# Mutations in a nanobody against a Ferrimonas methyltransferase

The target is methyltransferase type 11 from Ferrimonas.

Target sequence: MSEAVAECFGRAAAGYDQHATLQRRAAERLLQQARPAAQWLDLGTGTGYVARGLPAQQVLALDLALPMLQQAQCLGTPNPVCGDITALPVQASSVDGIAANLSLQWCRPLSETLPKLAKVIRPGGQLLATLPLAHTFPELQPLAQQGVLACNRFADEAGLSQVLSQSGWAEWQLTPFTEVVHFADVRTLLAHFKATGAHHSAQRQAGLRGRAWWRRLNDHLNQHRQAQGIPLTWQLVLVEATR

Starting nanobody, numbered sequentially along the chain: QVQLVESGGGSVQAGGSLRLSCAASGNISSIKTVGWFRQAPGKEREGVAALIIAFGYPYYADSVKGRFTVSLDNAKNTVYLQMNSLKPEDTALYYCAALTKNLSIDLLGEELYDYWGQGTQVTVSA

Folding the sequences together gives this model.
């Protein structure tokens, strides 16, 4: 009990606060572009930060993670529902907007997802999404080149534009932005990396077996340590698309 | 002050189909979700399906997913439960219910629902 509280308090002051800062900053960029409308979907709502801020009469807040939704409900998030954002059973042209804050990269290729979202949105409605770009995590690049880590590949802006042009979207704007998150130690950084869908599945076993692997990773990432901790740079994009 | 009336129950052979209707009247603008529940003899009532009205978003129990479909006819203020590939274990008294209050992540939990219909019997013979 007291150990768990002390760990939560200490981590919350350093690592947890930085994690929440990334999500909040991306969400704030997204929310500034949201037009008032009757009905919004929030895909991958997490604890409901975006859902609570949308200028909507009705919001449906979807996530697969039940613990996240339980917290979202406690925080007053509208309509928190456990659902798969890759298989929406929502009628065509039934909503005015879709928000997806750092959530669409988890599941399926965007070439499959973006057309499905276009069908759900009414003509003239908005998609607002934040996504990682191809050159995200420059701090991990040397390790990935050496085979120490495996990162999922993300689209560049040209690739996103191509998918959008073939997916039923009339107009779109891509606004890149950079966010740096700091971690107290490498272990916390790796947990964040794994939790965000950037981790390639083969990566999940490397850290459990290799002491030399761990030392190499640890030394490399700590070389960049700053006063705020070990940095990890997110190269992100805000996608604004109109049906 | 919401009234719900179920209809469409009856007897059918296994593999058959039935469509239940839940007609709503009264303060229907207050309805946020319509749920379908069923109670087999000697069993507790269980949630079968729900429809979040504002979004047309359906939610199903695992036991009926792929076989049952819930839908709304706004012009008639009626929610339908289309039941296909019926099995003897689907035999039950079926209720519709309306949720007008706060929402919850367990939309198949009967405790959330404020208003209830009288029920309609579905009997599936082998």
């Amino acid at each position: 009990m007291s150990e768990a509280v002390a760990e939560c308090f200490g981590r919350a002051a350093a690592g947890y606060d930085q994690h929440a800062t990334l999500q909040r900053r991306a969400a704030e960029r997204l929310l500034q572009q949201a037009r008032p409308a009757a009905q919004w979907l929030d895909l991958g709502t997490g604890t409901g930060y975006v859902a609570r801020g949308l200028p909507a009469q009705q919001v449906l807040a979807l996530d697969l993670a039940l613990p996240m939704l339980q917290q979202a409900q406690c925080l007053g998030t509208p309509n928190p529902v456990c659902g798969d954002i890759t298989a929406l059973p929502v009628q065509a042209s039934s909503v005015d907007g879709i928000a997806a804050n750092l959530s669409l990269q988890w599941c399926r290729p965007l070439s499959e997802t973006l057309p499905k979202l276009a069908k759900v949105i009414r003509p003239g409605g908005q998609l607002l999404a934040t996504l990682p770009l191809a050159h995200t995590f420059p701090e991990l690049q040397p390790l990935a080149q050496q085979g120490v880590l495996a990162c999922n590949r993300f689209a560049d802006e040209a690739g996103l534009s191509q998918v959008l042009s073939q997916s039923g979207w009339a107009e779109w704007q891509l606004t890149p932005f950079t966010e740096v998150v700091h971690f107290a130690d490498v272990r916390t950084l790796l947990a964040h990396f794994k939790a965000t869908g950037a981790h390639h599945s083969a990566q999940r076993q490397a850290g459990l077996r290799g002491r030399a692997w761990w030392r190499r990773l640890n030394d490399h990432l700590n070389q960049h340590r700053q006063a705020q901790g070990i940095p990890l740079t997110w190269q992100l994009v805000l996608v604004e698309a109109t049906r | 002050q919401v009234q719900l009336v179920e209809s469409g129950g009856g007897s059918v052979q296994a593999g058959g189909s039935l469509r239940l209707s839940c007609a709503a009247s009264g303060n229907i603008s207050s309805i946020k979700t319509v749920g379908w529940f069923r109670q087999a003899p000697g069993k507790e009532r269980e949630g079968v399906a729900a429809l979040i009205i504002a979004f047309g978003y359906p939610y199903y129990a695992d036991s009926v997913k792929g076989r049952f479909t819930v839908s709304l006819d706004n012009a008639k203020n009626t929610v339908y439960l289309q039941m296909n590939s019926l099995k003897p274990e689907d035999t039950a008294l079926y209720y519709c219910a309306a949720l007008t209050k706060n929402l919850s992540i367990d939309l198949l939990g009967e405790e959330l629902y404020d208003y209830w219909g009288q029920g309609t019997q579905v009997t599936v013979s082998a």

Every structure and change in binding described here is computed, not measured.

Candidate 1. The P58T variant is built from the starting nanobody and is predicted to bind about equally well. Binder P58, in CDR2, rests against target loop residue P89, whereas threonine makes a hydrogen bond with it, backbone to backbone. Meanwhile binder F55 loses target L41 and binder I105 loses target L66, perhaps offsetting the bond. Proline stays.

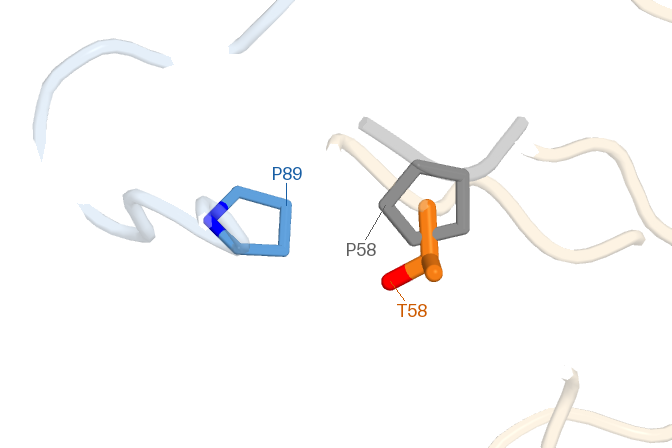
P58T beside target P89, with the old side chain gray, the new one orange and the target blue. Throughout, dashed lines are the polar contacts of just the one model drawn; the text follows the consensus of the predictions, so the two can differ.

Candidate 2. With F55W and L103M together, predicted affinity is far lower. Binder F55 normally sits among target Q39, L41, Q58, V59, L60 and V95, and binder L103, in CDR3, meets target N79. The variant cannot be placed reliably. Tryptophan may be too bulky, but the mutations are not separated, and neither is kept.

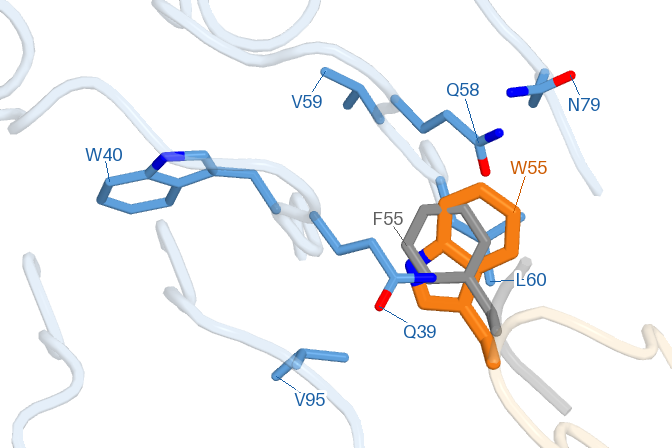
F55W with target Q39, W40, Q58, V59, L60 and V95.

Candidate 3. The thing to know about S104L is that it greatly weakens the modelled interaction. Binder S104 only grazes target Q73 and P80, yet leucine leaves no trustworthy complex. Such light contacts explain little; possibly this part of CDR3 needs a small or polar residue. Serine stays.

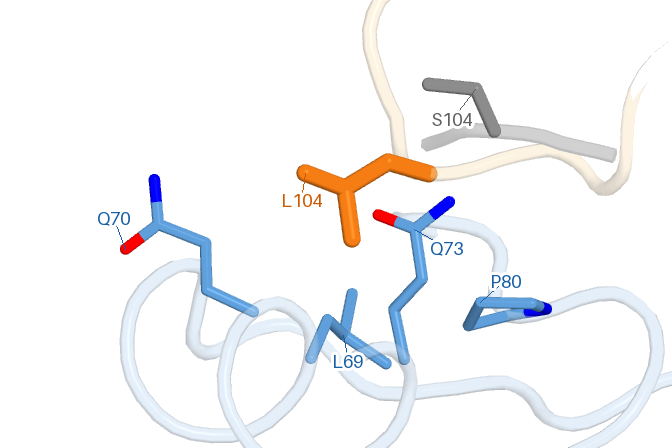
S104L near target L69, Q70, Q73 and P80.

Candidate 4. Next come L103G and L107Y; predicted binding rises. Binder G103 gives up leucine's contact with target N79 and merely brushes target P80. Binder Y107 keeps leucine's contact with target V81, while also lying against target P80 and hydrogen bonding to its backbone. A ring with a hydroxyl plausibly suits this strand, though either mutation could be responsible. Both enter the best design so far.

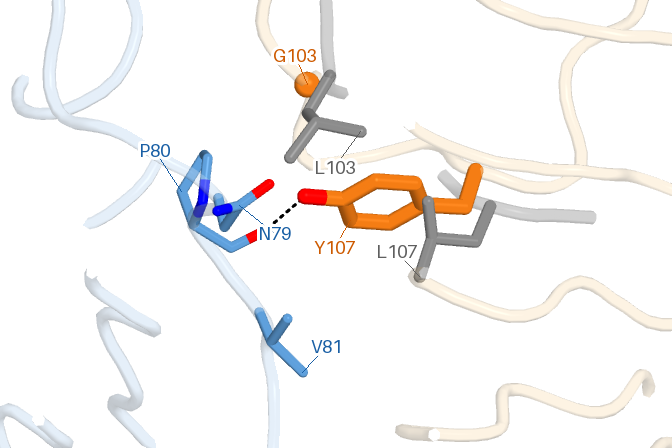
L107Y and L103G with target N79, P80 and V81.

Candidate 5. P58T is now built on the best design so far, and is predicted to be the weaker binder. Proline's contact with target P89 goes without a lasting replacement, and binder Y107 stops packing against target P80. The threonine's earlier backbone bond is absent, which may explain why the same mutation fares differently here. Proline stays.

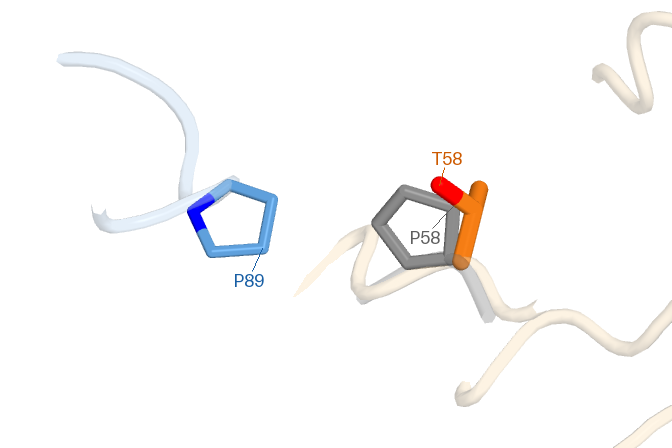
P58T next to target P89.

Candidate 6. The computed affinity of L99V seems unchanged. Neither side chain at this CDR3 position keeps contact with the target. A hydrogen bond from the backbone of binder I105 to target Q73 disappears at no apparent cost. The mutation is not kept.

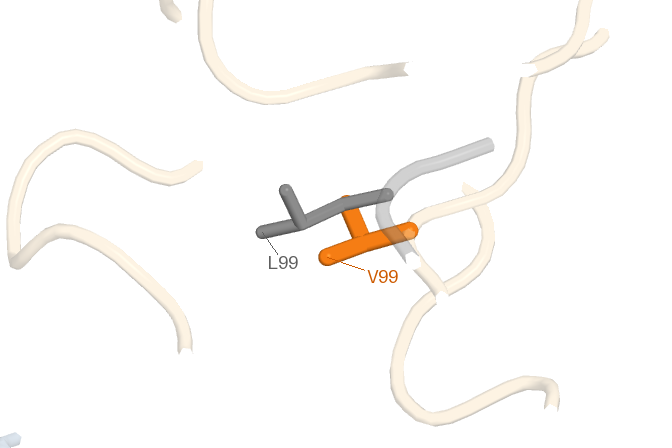
L99V, with no target residue close enough to draw.

Candidate 7. Together, I105L and Y107E sharply weaken the predicted interaction. Binder L105 retains isoleucine's contacts, but E107 loses tyrosine's hold on target P80 and V81. Binder A54 and F55 also lose target Q58 and L41, respectively, although the backbone of binder G103 gains a bond to target N79. A carboxylate probably suits the nonpolar proline and valine poorly. Both mutations are dropped.

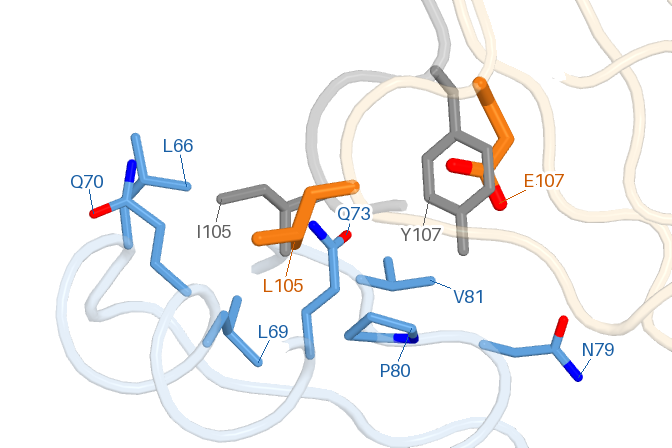
I105L and Y107E with target L66, L69, Q70, Q73, P80 and V81.

Candidate 8. F55Y is tried, and modelled binding drops steeply. Tyrosine forms hydrogen bonds with the backbone of target W40, Q58, L60 and Q91, but loses phenylalanine's packing against target L41, Q58 and V59. Binder A54 and Y107 lose some packing too. Burying a hydroxyl means stripping away its water, and the new bonds apparently cannot repay that and the poorer fit. Phenylalanine stays.

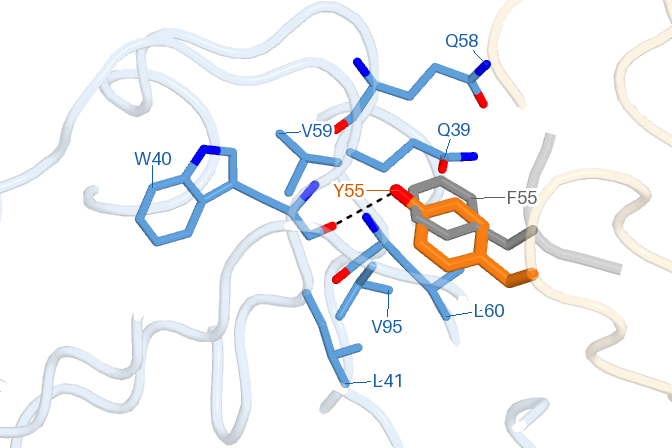
F55Y among target Q39, W40, L41, Q58, V59, L60 and V95.

Candidate 9. The variant carrying Y59W and I105Y is expected to bind more weakly than the best design so far. Binder W59 lies against target V81 and C82, where tyrosine only skimmed C82. Binder Y105 remains on the target helix at L66, L69, Q70 and Q73, but loses target P80 and the hydrogen bond to Q73. Its ring may be too large to fit between helix and strand, although neither mutation is isolated. Both are discarded.

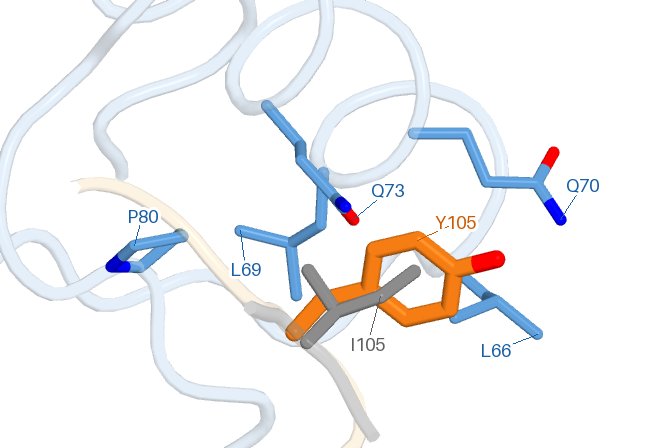
I105Y with target L66, L69, Q70, Q73 and P80.

Candidate 10. Predicted affinity for F55N is much lower. Phenylalanine covers target L41, V59, L60 and V95, whereas the asparagine variant finds no convincing position on the target. Together with the tyrosine result, this suggests that the patch prefers a wholly nonpolar side chain. Binder F55 is retained.

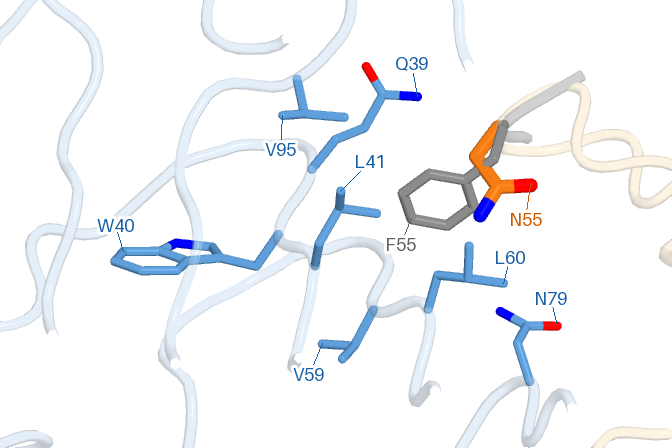
F55N laid onto the earlier design's pose, with target Q39, W40, L41, V59, L60 and V95.

Candidate 11. I105T leaves the modelled strength of the interaction essentially alone. Threonine keeps target L66, L69 and P80 and the backbone bond to target Q73. It loses target Q70 but adds a hydrogen bond to Q73, so polar contact may compensate for reduced packing. Isoleucine is carried forward.

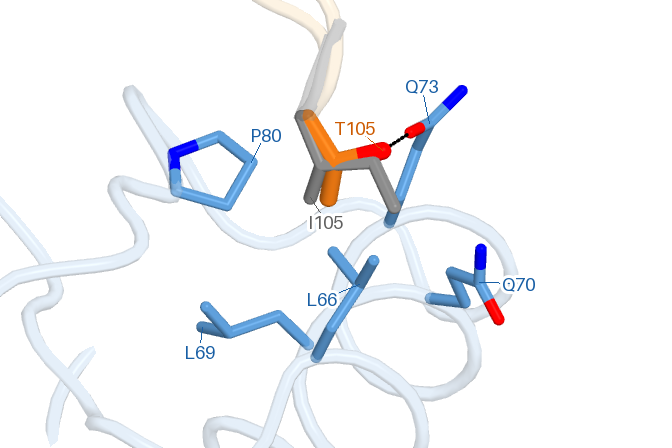
I105T beside target L66, L69, Q70, Q73 and P80.

Candidate 12. I105L is tried alone; predicted binding holds steady. Leucine preserves isoleucine's contacts and adds packing against target Q73, while binder F55 loses target L41. The mutation is not kept, but its neutrality points to Y107E as the likely cause of the loss in candidate 7.

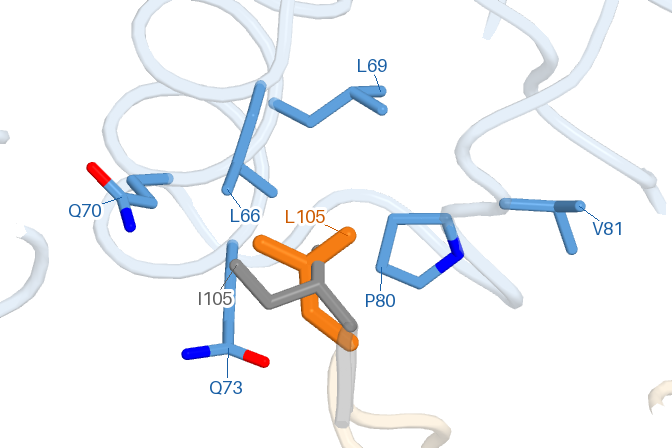
I105L with target L66, L69, Q70, Q73, P80 and V81.

Candidate 13. Built from the best design so far, I52S is predicted to be by far the weaker binder. Binder I52 makes only glancing contact with target L60, N79 and V81, yet serine leaves the binding mode uncertain. Direct contacts hardly account for this; isoleucine may brace CDR2 and its aromatic residues. It stays.

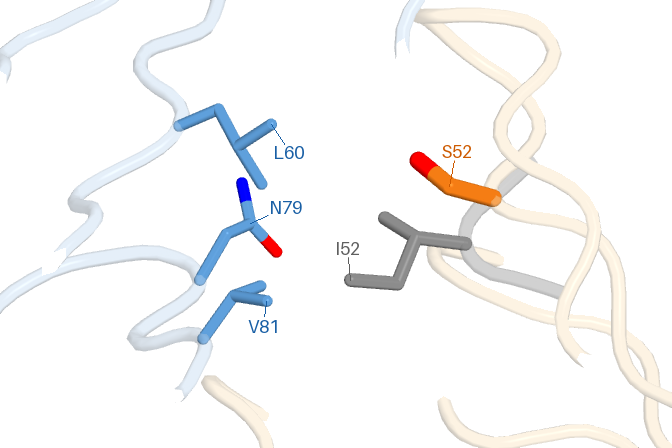
I52S near target L60, N79 and V81.

Candidate 14. For Y57P, computed affinity is far lower. Binder Y57 spans target strand residues L60, L62 and V81 and loop residues P89 and V90. Proline reaches only the target loop, at P89, V90 and Q91. Uncovering the hydrophobic strands probably costs much, and proline may also distort CDR2. Tyrosine stays.

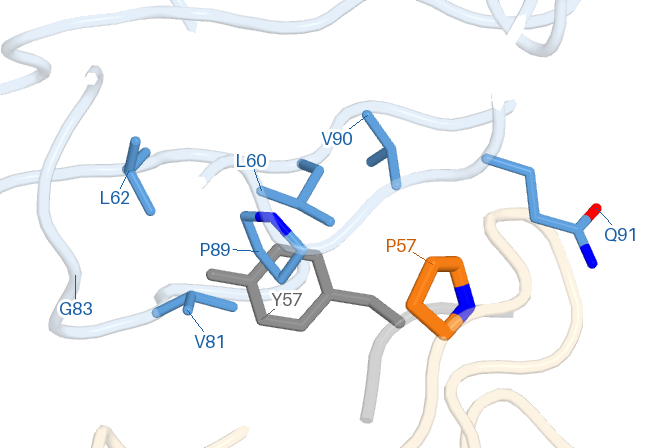
Y57P with target L60, L62, V81, P89, V90 and Q91.

Candidate 15. What I105P does is strengthen the predicted interaction. Proline keeps target L66, L69 and P80, and packs against target Q73 instead of Q70. The backbone bond to Q73 goes, while binder Y59 gains a hydrogen bond to the backbone of target C82. The compact ring may hold CDR3 in a shape that fits between helix and strand. This becomes the best design so far.

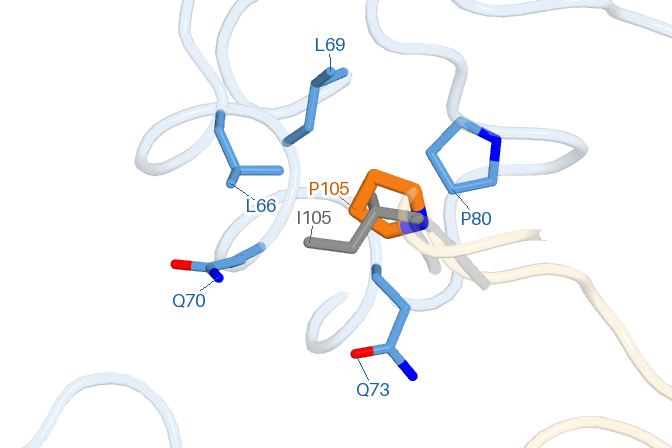
I105P among target L66, L69, Q70, Q73 and P80.

Candidate 16. Y57R and Y59P go in together, and modelled binding falls sharply. Beforehand, binder Y57 covers the hydrophobic surface around target L60 and L62, and binder Y59 engages target V81 and C82. Afterwards no dependable arrangement emerges. A charge on that surface or a constrained binder backbone could be responsible. Neither mutation is kept.

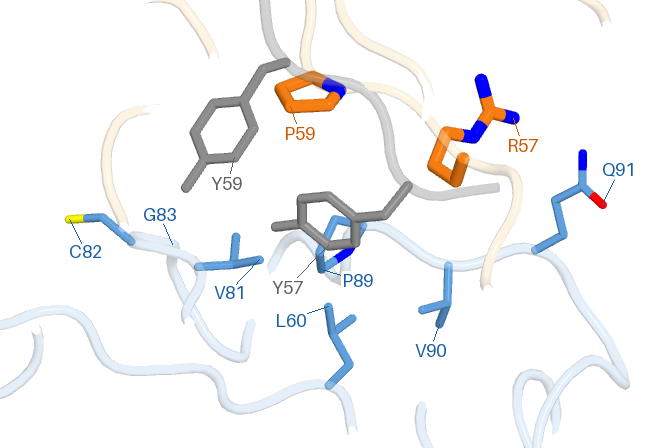
Y57R and Y59P with target L60, V81, C82, P89 and V90.

Candidate 17. The Y107G variant is predicted to bind far more weakly than the best design so far. Glycine loses the packing against target P80 and V81 and the bond to the P80 backbone. A new backbone bond from binder G103 to target Q73 evidently does not compensate. This single mutation argues that the tyrosine matters in itself, and it stays.

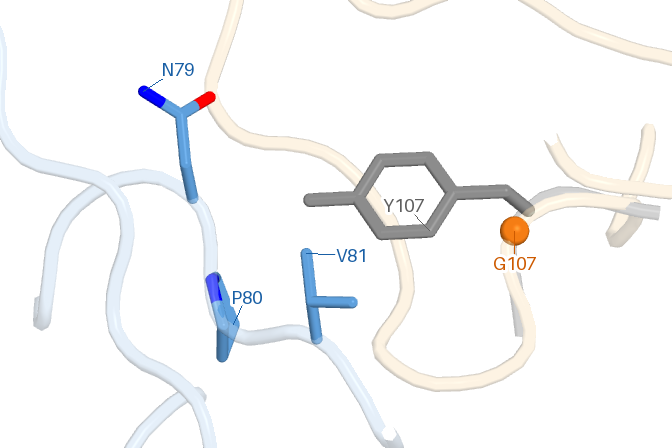
Y107G beside target N79, P80 and V81.

The best design overall is candidate 15, carrying L103G, I105P and L107Y. Its interface is modelled with confidence, and it is predicted to bind far better than the starting nanobody.

Final sequence: QVQLVESGGGSVQAGGSLRLSCAASGNISSIKTVGWFRQAPGKEREGVAALIIAFGYPYYADSVKGRFTVSLDNAKNTVYLQMNSLKPEDTALYYCAALTKNGSPDYLGEELYDYWGQGTQVTVSA

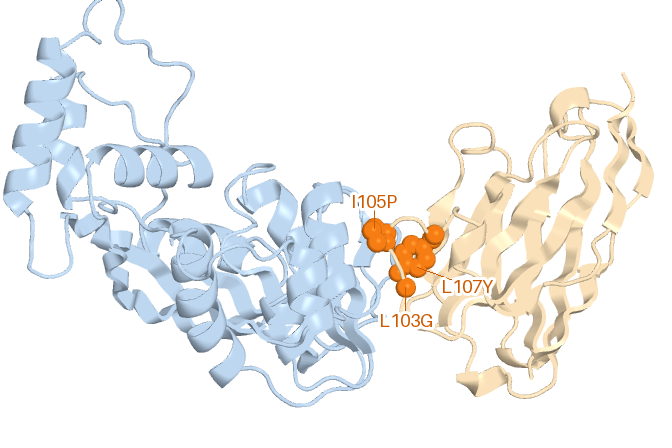
The final complex, with the target pale blue, the binder pale orange and the side chains changed from the start as orange spheres.

The predictions favor a binder that covers the target's hydrophobic strands with aromatic rings. In CDR2, that means phenylalanine at 55 against target L41, V59, L60 and V95, and tyrosine at 57 across target L60, L62, V81, P89 and V90. Tyrosines at binder 59 and 107 combine packing with hydrogen bonds to the target backbone at C82 and P80, respectively. Against the target helix, binder 105 accepts isoleucine, leucine or threonine, but does best with proline.

The predictions also favor keeping binder I52, P58 and S104, despite their modest contacts. They argue against polar groups at binder 55, leucine at 104, and removing the rings at 57 or 107. Charge at those last positions and extra bulk at 55 or 105 look unfavorable too, though that evidence comes from paired mutations. Added hydrogen bonds are not expected to help when they come at the expense of hydrophobic packing.